Researcher: The target is a bacterial cupin domain-containing protein: MTKPPTIDQLVDHLQLEAHPEGGFFKETWRSELTLPSSALPGHPGLRNAGTSIIYLLPAGEVSALHRVRSDELWLHQLGDPLRLELCADSDGEFEERLVGPPPQGQLQALVPAGWWQTATPTEGPAGYSLVGCLVVPGFDFEDFEMLPAADHRNNS
The starting design is a 64-residue minibinder: ELSEEEREDLAARARRLAEDWGPDSARVLFSPSGKEVVAFVRDGEVVSLEPAEEYAERVRRARR

The predicted pose of the binder on its target:
């Protein structure tokens, strides 16, 4: 087997950009089919039918705790398996999915609409996880919420 | 850096978005000039606006 690509090679080759949740991404597809807000009671407006990104998460980085109004499917592509954690409640007991090659991991993992999610790469030889993320209905930052970092959250 | 006009615009938009999902959130917005910003809302009020790159760096440090 050839050596896995480095993080720098992937960022350059795929033209990835920093993501606010952590890691790097590039939108790879946005459906030209649009759905009116009357068809989307859980969304504040019109959306594309679906979107996808390629998402790179280097070792030592995290996909910060966040949620979206749409279903999100995580698709293993390359690199080390990704530990995905999800829960309907931000302070509940999180379920774990290992997104990676079988038999240790699953190639795909679904995060239901509105569920909180966070992810980290597992330790491995590549030093990163590369995944696809498919969002249906399509992604819009109006649907995206991150939980504030601990130093901004109200302490009670 | 963000102008006062841009800050006021982003704050108003963040408050409106926070009405849907509750009083405490971090939202991603783009200024009219294209700057990517994380807006923090607490109890329905905008408490800070931070460049998205700076927020991502702080999140990485907090999780180590």
């Amino acid at each position: 087997m050839t050596k896995p690509p480095t993080i720098d090679q992937l960022v350059d080759h795929l033209q990835l950009e920093a993501h606010p949740e952590g890691g790097f991404f590039k939108e790879t597809w946005r459906s030209e089919l649009t759905l009116p807000s009357s068809a989307l009671p859980g969304h504040p407006g019109l959306r594309n039918a679906g979107t996808s990104i390629i998402y790179l998460l280097p070792a030592g980085e995290v996909s910060a705790l966040h949620r979206v109004r749409s279903d999100e499917l995580w698709l293993h592509q390359l690199g080390d398996p990704l530990r995905l954690e999800l829960c309907a409640d931000s302070d509940g007991e999180f379920e774990e999915r290992l997104v990676g090659p079988p038999p240790q991991g699953q190639l795909q993992a679904l995060v239901p609409a509105g569920w909180w999610q966070t992810a980290t790469p597992t330790e491995g030889p590549a030093g990163y996880s590369l995944v696809g993320c498919l969002v249906v209905p399509g992604f819009d930052f109006e649907d995206f919420e991150m939980l504030p970092a601990a130093d901004h959250r109200n302490n009670s | 850096e963000l102008s006062e006009e841009e800050r006021e615009d982003l704050a108003a938009r963040a408050r409106r978005l926070a009405e849907d999902w509750g009083p405490d959130s971090a939202r991603v917005l783009f200024s009219p000039s294209g700057k990517e910003v994380v807006a923090f809302v607490r109890d329905g009020e905008v408490v800070s606006l931070e460049p998205a790159e700076e927020y991502a760096e702080r999140v990485r440090r907090a999780r180590r």
Where do they meet?

Modeller: The binder's first strand pairs with the target strand around Met146. Nearby, the target offers nonpolar Pro20, Phe141 and Phe144, and charged Arg69 and Glu145. All structures and outcomes here are computed, not measured.

Researcher: With phenylalanine in place of Ser25, on that first strand, would binding suffer?

Modeller: Yes, predicted binding suffers. Serine rests against target Glu145, whereas the variant has no reliable pose. The ring may be too bulky here.

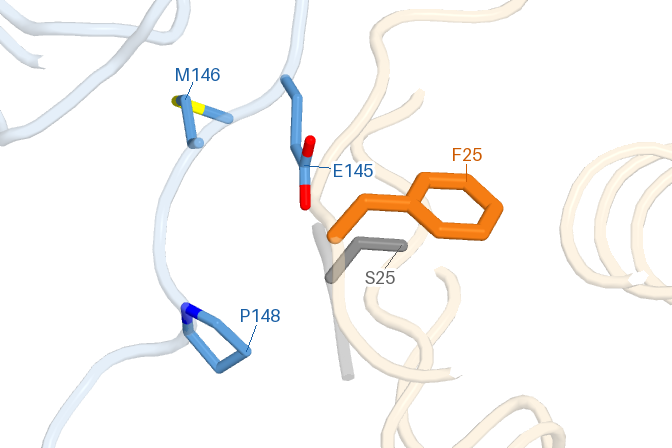
Phenylalanine (orange) in place of Ser25 (gray), overlaid on the earlier pose, with target Glu145, Met146 and Pro148 (blue). Only one of the repeated predictions is pictured each time, with dashes for its possible hydrogen bonds; the text follows the consensus of the predictions, so the two can differ.

Researcher: Would lysine in place of Arg60, on the second helix, beat the starting design?

Modeller: Probably not; it is predicted to fall short. Arginine forms a salt bridge with target Glu61. Lysine keeps the charge, yet the binder's placement becomes uncertain, suggesting that reach or shape matters too.

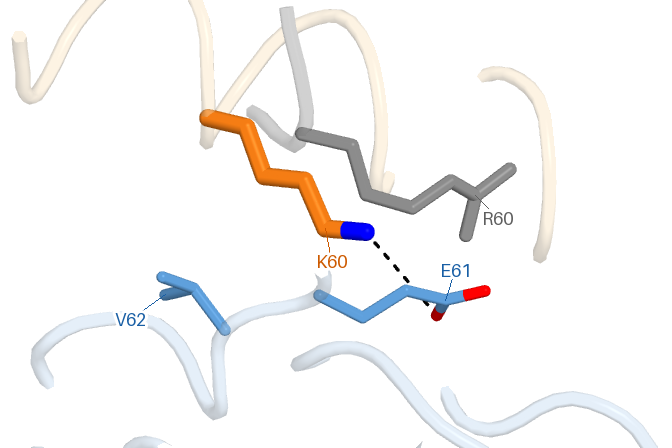
Lysine in place of Arg60, with target Glu61 and Val62.

Researcher: Is the interaction reinforced by arginine in place of loop residue Trp21?

Modeller: No, it is predicted to be undermined. Tryptophan lies against target Arg67, Val68, Arg69, Asp143 and Glu145. Arginine yields no convincing complex, perhaps because it trades aromatic packing for charge near the target's arginines.

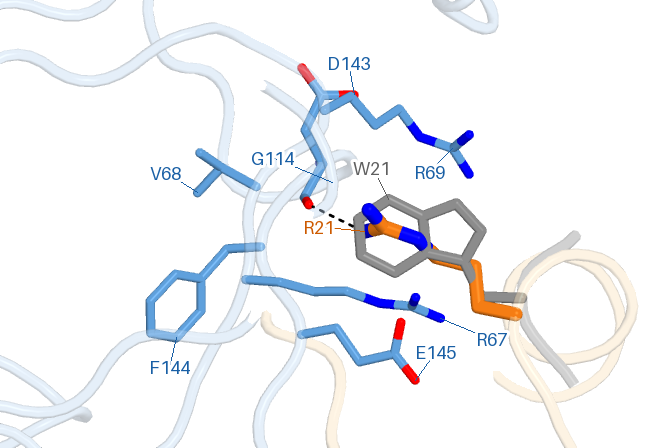
Arginine in place of Trp21, with target Arg67, Arg69, Asp143 and Glu145.

Researcher: Does isoleucine in place of Ala26, on the first strand, disrupt association?

Modeller: No, modelled association improves, and this becomes the working design. Both residues touch target Met146 and share a backbone hydrogen bond with it, while binder Phe40 loses target His152. The contacts don't explain the gain, though isoleucine generally suits strands.

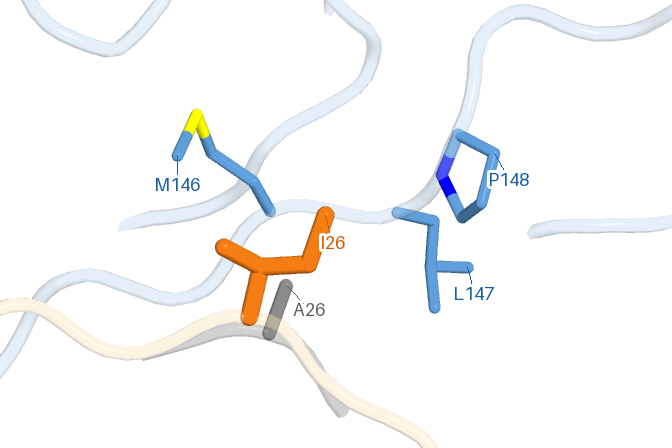
Isoleucine in place of Ala26, with target Met146, Leu147 and Pro148.

Researcher: Is proline in place of neighbouring Arg27 bad news?

Modeller: Yes, predicted binding drops sharply. Arginine hydrogen-bonds to the backbone of target Glu142 and Phe144; with proline, no dependable pose emerges. Its constrained ring and missing amide hydrogen probably distort the strand.

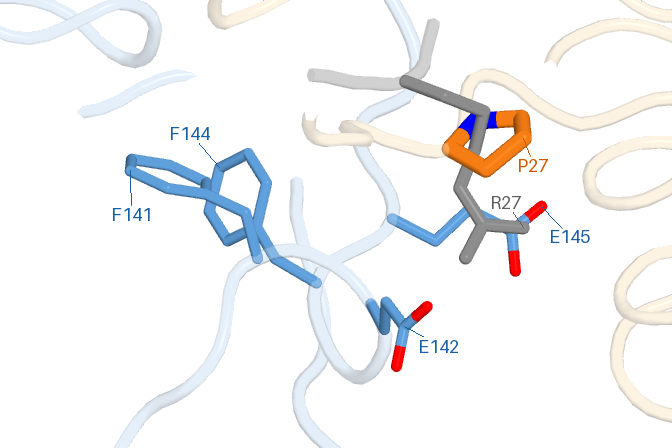
Proline in place of Arg27, with target Glu142, Phe144 and Glu145.

Researcher: Does leucine in place of Arg64 make a weaker binder?

Modeller: Not weaker, just about equivalent in prediction, so arginine stays. This terminal residue only grazes target Gly60, and leucine finds no lasting contact.

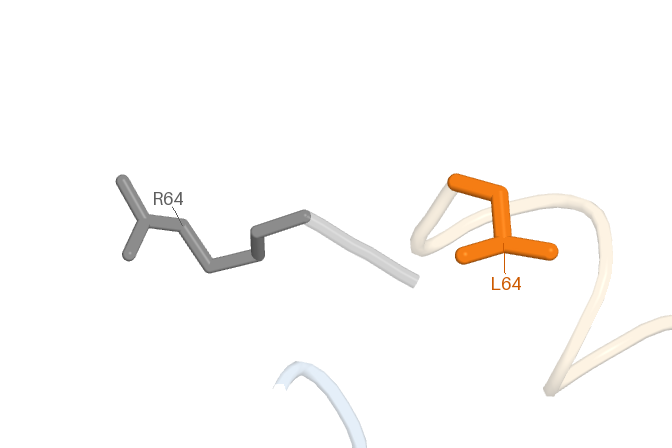
Leucine in place of Arg64, with the old binder overlaid on the new pose and no target residue close enough to draw.

Researcher: With methionine in place of Ala56, on the second helix, would binding suffer?

Modeller: No, predicted binding improves, and the mutation is kept. Alanine hardly reaches target Ala18 and His19, while methionine packs against both and Pro20. That reach apparently outweighs binder Tyr55 losing target Pro20 and binder Arg60 losing target Phe24.

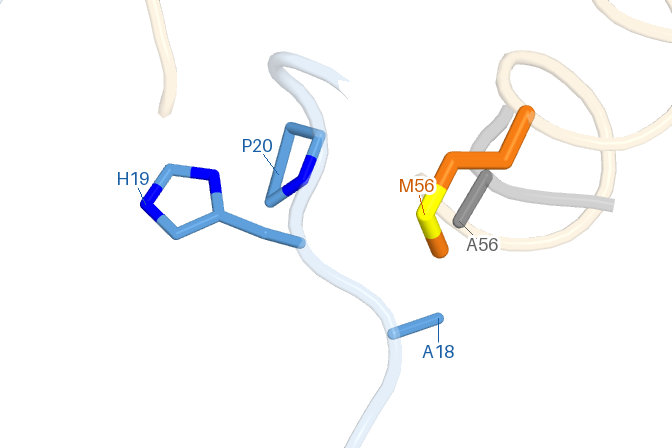
Methionine in place of Ala56, with target Ala18, His19 and Pro20.

Researcher: Would tyrosine in place of Val28, on the first strand, beat the working design?

Modeller: It is predicted to fall far short. Valine nestles among target Pro20, Phe141 and Phe144. The variant cannot be placed reliably, suggesting that tyrosine overfills this nonpolar patch.

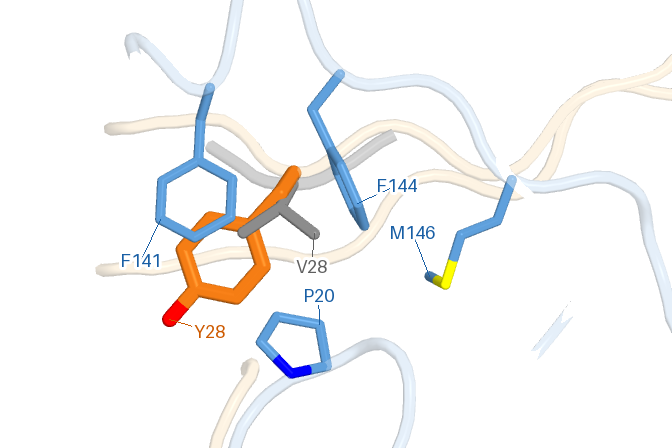
Tyrosine in place of Val28, with target Pro20, Phe141 and Phe144.

Researcher: Take tyrosine in place of both Trp21 and Gly22, and methionine in place of second-strand Glu36. Is the interaction reinforced?

Modeller: No, the prediction has it undermined. Tyr21 hydrogen-bonds to target Arg69 and Glu142 but packs less broadly than tryptophan. The other positions, previously marginal, gain contacts: Tyr22 with target Ser90, Trp116 and Glu145, and Met36 with target Pro20 and Phe141. These changes don't clearly explain the decline.

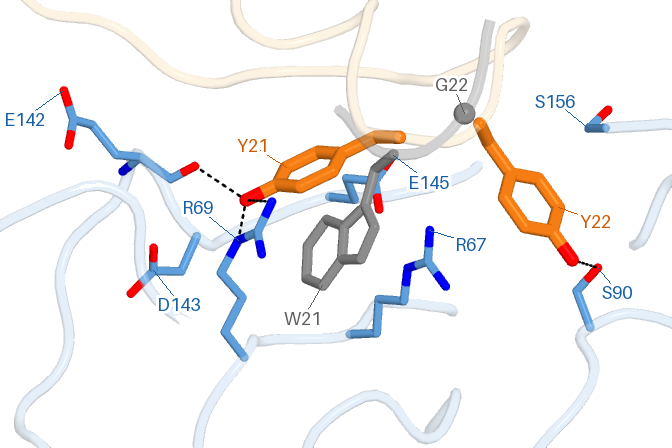
Tyrosines in place of Trp21 and Gly22, with target Arg69, Ser90, Glu142 and Glu145.

Researcher: Consider asparagine in place of Asp24, valine in place of Ile26 and aspartate in place of Arg63. Is association disrupted?

Modeller: Yes, modelled association is severely disrupted. Both strand positions keep their contacts, but on the second helix Asp63 loses arginine's packing against target Val62. That loss may contribute, though this round doesn't isolate it.

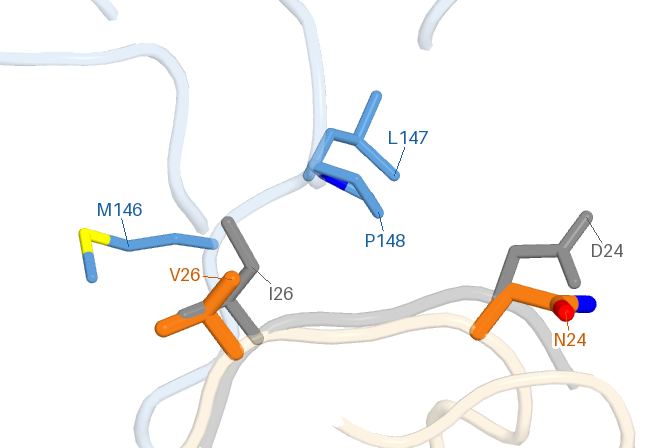
Valine in place of Ile26 and asparagine in place of Asp24, with target Met146, Leu147 and Pro148.

Researcher: Are threonine in place of Gly22, arginine in place of Ile26 and threonine in place of Arg63 bad news?

Modeller: Yes, predicted binding suffers greatly, with no trustworthy pose. Beforehand, Gly22 skims target Arg67 and Glu145, Ile26 meets target Met146 and Pro148, and Arg63 meets target Val62. Charge may suit position 26's nonpolar surroundings poorly, but any of the mutations could contribute.

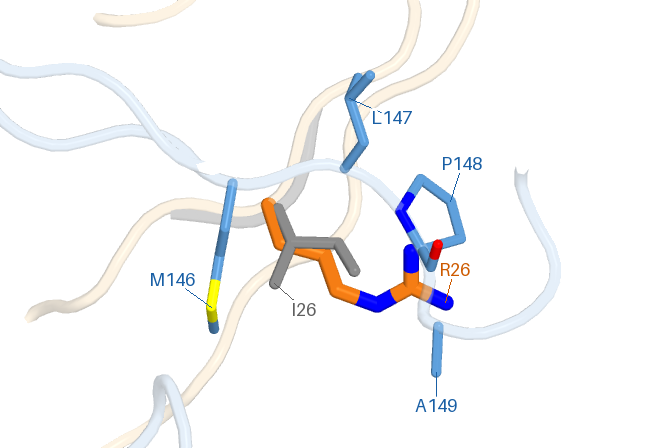
Arginine in place of Ile26, with target Met146 and Pro148.

Researcher: Do leucine in place of Phe30 and methionine in place of Tyr55 make a weaker binder?

Modeller: Yes, much weaker in prediction, and its position is unresolved. First-strand Phe30 rests on target Phe141, and second-helix Tyr55 on target Met146. One or both rings may supply packing that the replacements cannot.

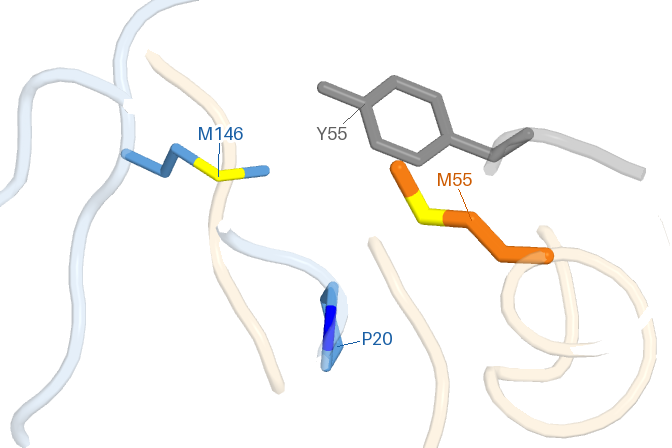
Methionine in place of Tyr55, with target Pro20 and Met146.

Researcher: With leucine in place of Glu36 and glutamate in place of Phe40, on the second strand, would binding suffer?

Modeller: No, computed binding improves, and both carry forward. Leu36 packs against target Phe141, which glutamate only brushed, plausibly a better nonpolar match. Glu40 grazes target Pro148, where Phe40 had no stable contact. Binder Asp24 and Arg42 also gain packing on that proline, and Arg42 hydrogen-bonds to target Ala149's backbone.

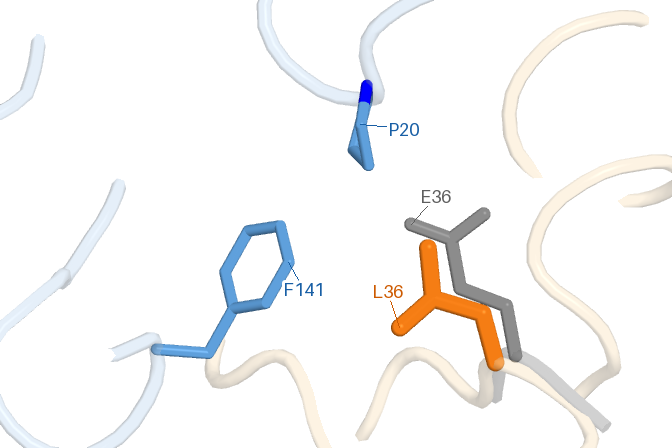
Leucine in place of Glu36, with target Pro20 and Phe141.

Researcher: Would asparagine in place of Ile26, with isoleucine in place of Phe30, beat the working design?

Modeller: Probably not; predicted binding falls short. Both positions keep their partners, and binder Ser25 gains a hydrogen bond to target Glu145. However, binder Asp24 and Arg42 lose their hold around target Pro148 and Ala149, which may explain the decline.

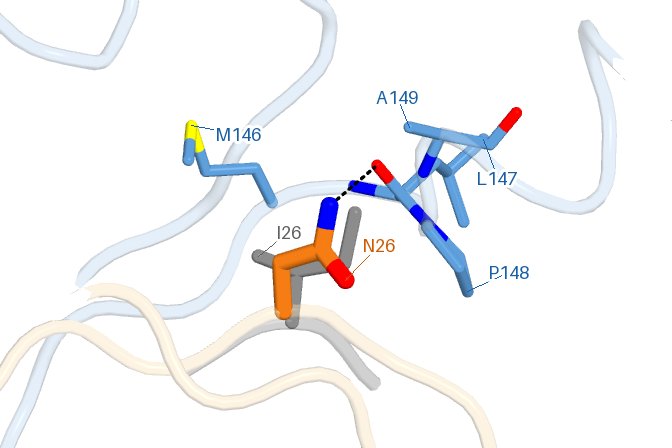
Asparagine in place of Ile26, with target Met146, Pro148 and Ala149.

Researcher: Take glycine in place of Asp20, phenylalanine in place of Trp21 and methionine in place of Arg27. Is the interaction reinforced?

Modeller: Yes, it is predicted to be reinforced, and all three stay. Yet first-helix Gly20 gives up a salt bridge to target Arg69, Phe21 retains only target Asp143 and Glu145, Met27 loses arginine's hydrogen bonds, and binder Arg42 leaves target Pro148. Binder Gly22 gains a backbone hydrogen bond to target Glu145, so the loop may settle better, but contacts alone don't explain this round.

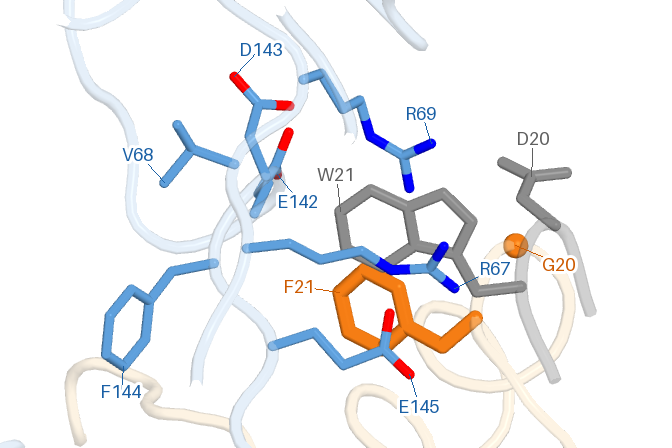
Phenylalanine in place of Trp21 and glycine in place of Asp20, with target Arg69, Asp143 and Glu145.

Researcher: Does histidine in place of second-strand Arg42 disrupt association?

Modeller: No, modelled association is essentially unaffected, and arginine stays. Histidine loses the hydrogen bond to target Ala149 and merely brushes target Pro148, suggesting that bond is dispensable.

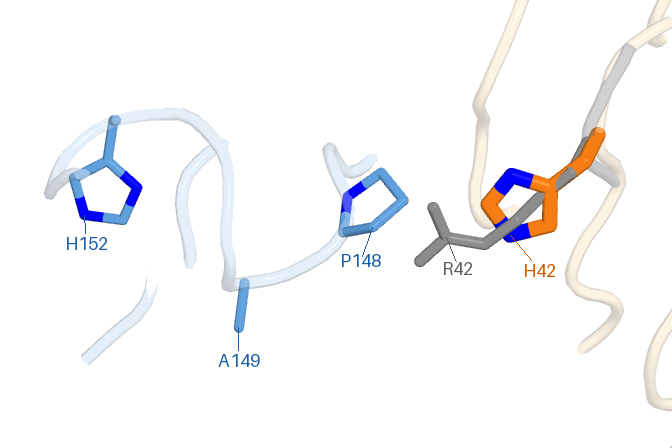
Histidine in place of Arg42, with target Pro148, Ala149 and His152.

Researcher: Are arginine in place of Phe21 and glutamate in place of both Ser25 and Phe30 bad news?

Modeller: Yes, predicted binding falls steeply. Arg21 gains a salt bridge with target Glu145 but sits near target Arg69. Glu25 puts negative charge beside that same glutamate, where serine packed. Glu30 loses target Phe141, and binder Gly22 loses its hydrogen bond. Repulsion and lost packing probably combine.

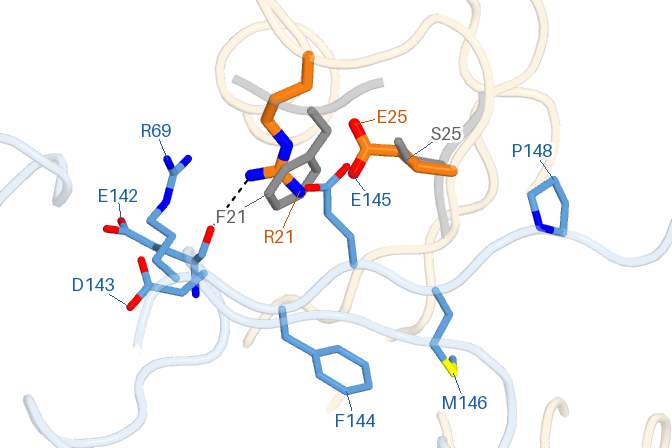
Arginine in place of Phe21 and glutamate in place of Ser25, with target Arg69 and Glu145.

Researcher: Do histidine in place of Leu17, isoleucine in place of Leu36 and asparagine in place of Arg42 make a weaker binder?

Modeller: Yes, weaker in prediction. First-helix His17 keeps leucine's contact with target Glu142, but Ile36 loses target Phe141 and Asn42 loses target Ala149. Since histidine is tolerated at 42, position 36 is a plausible cause, though unproven.

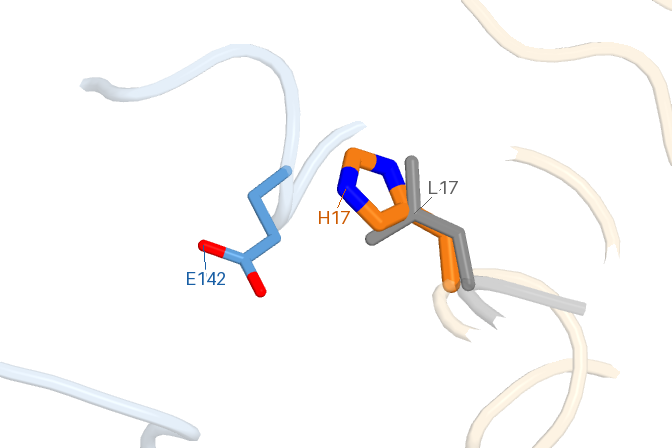
Histidine in place of Leu17, with target Glu142.

Researcher: Which design ranks best overall?

Modeller: The one carrying Gly20, Phe21, Ile26, Met27, Leu36, Glu40 and Met56. It has a confidently modelled interface and is predicted to bind far better than the start: ELSEEEREDLAARARRLAEGFGPDSIMVLFSPSGKLVVAEVRDGEVVSLEPAEEYMERVRRARR

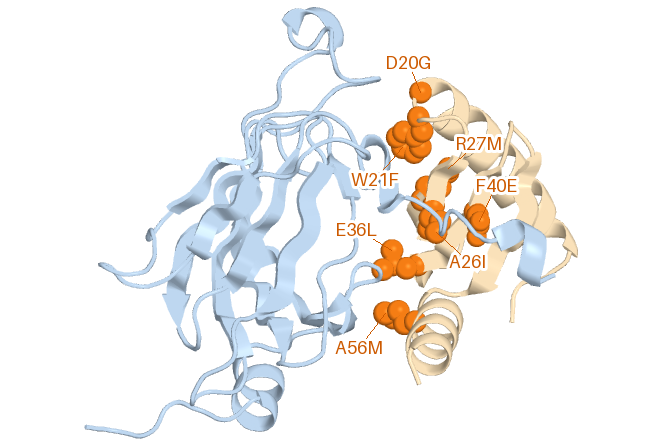
The final complex, with the target pale blue, the binder pale orange and side chains that differ from the start as orange spheres.

Researcher: What does this target want from a binder?

Modeller: The predictions favor a strand paired with target Met146, with isoleucine at binder position 26 and nonpolar packing around it. Compact Val28, aromatic Phe30 and Leu36 cover target Phe141, Tyr55 meets target Met146, and the long Met56 reaches target Ala18 and Pro20. Beside target Glu145, they favor an aromatic residue at binder position 21, glycine at 22 and a small, neutral residue at 25. Support for positions 22, 30, 36 and 55 comes only from combined mutations.

On the binder, they disfavor proline at 27, bulky rings at 25 or 28, arginine at 21, lysine at 60 and, less certainly, negative charge facing target Glu145.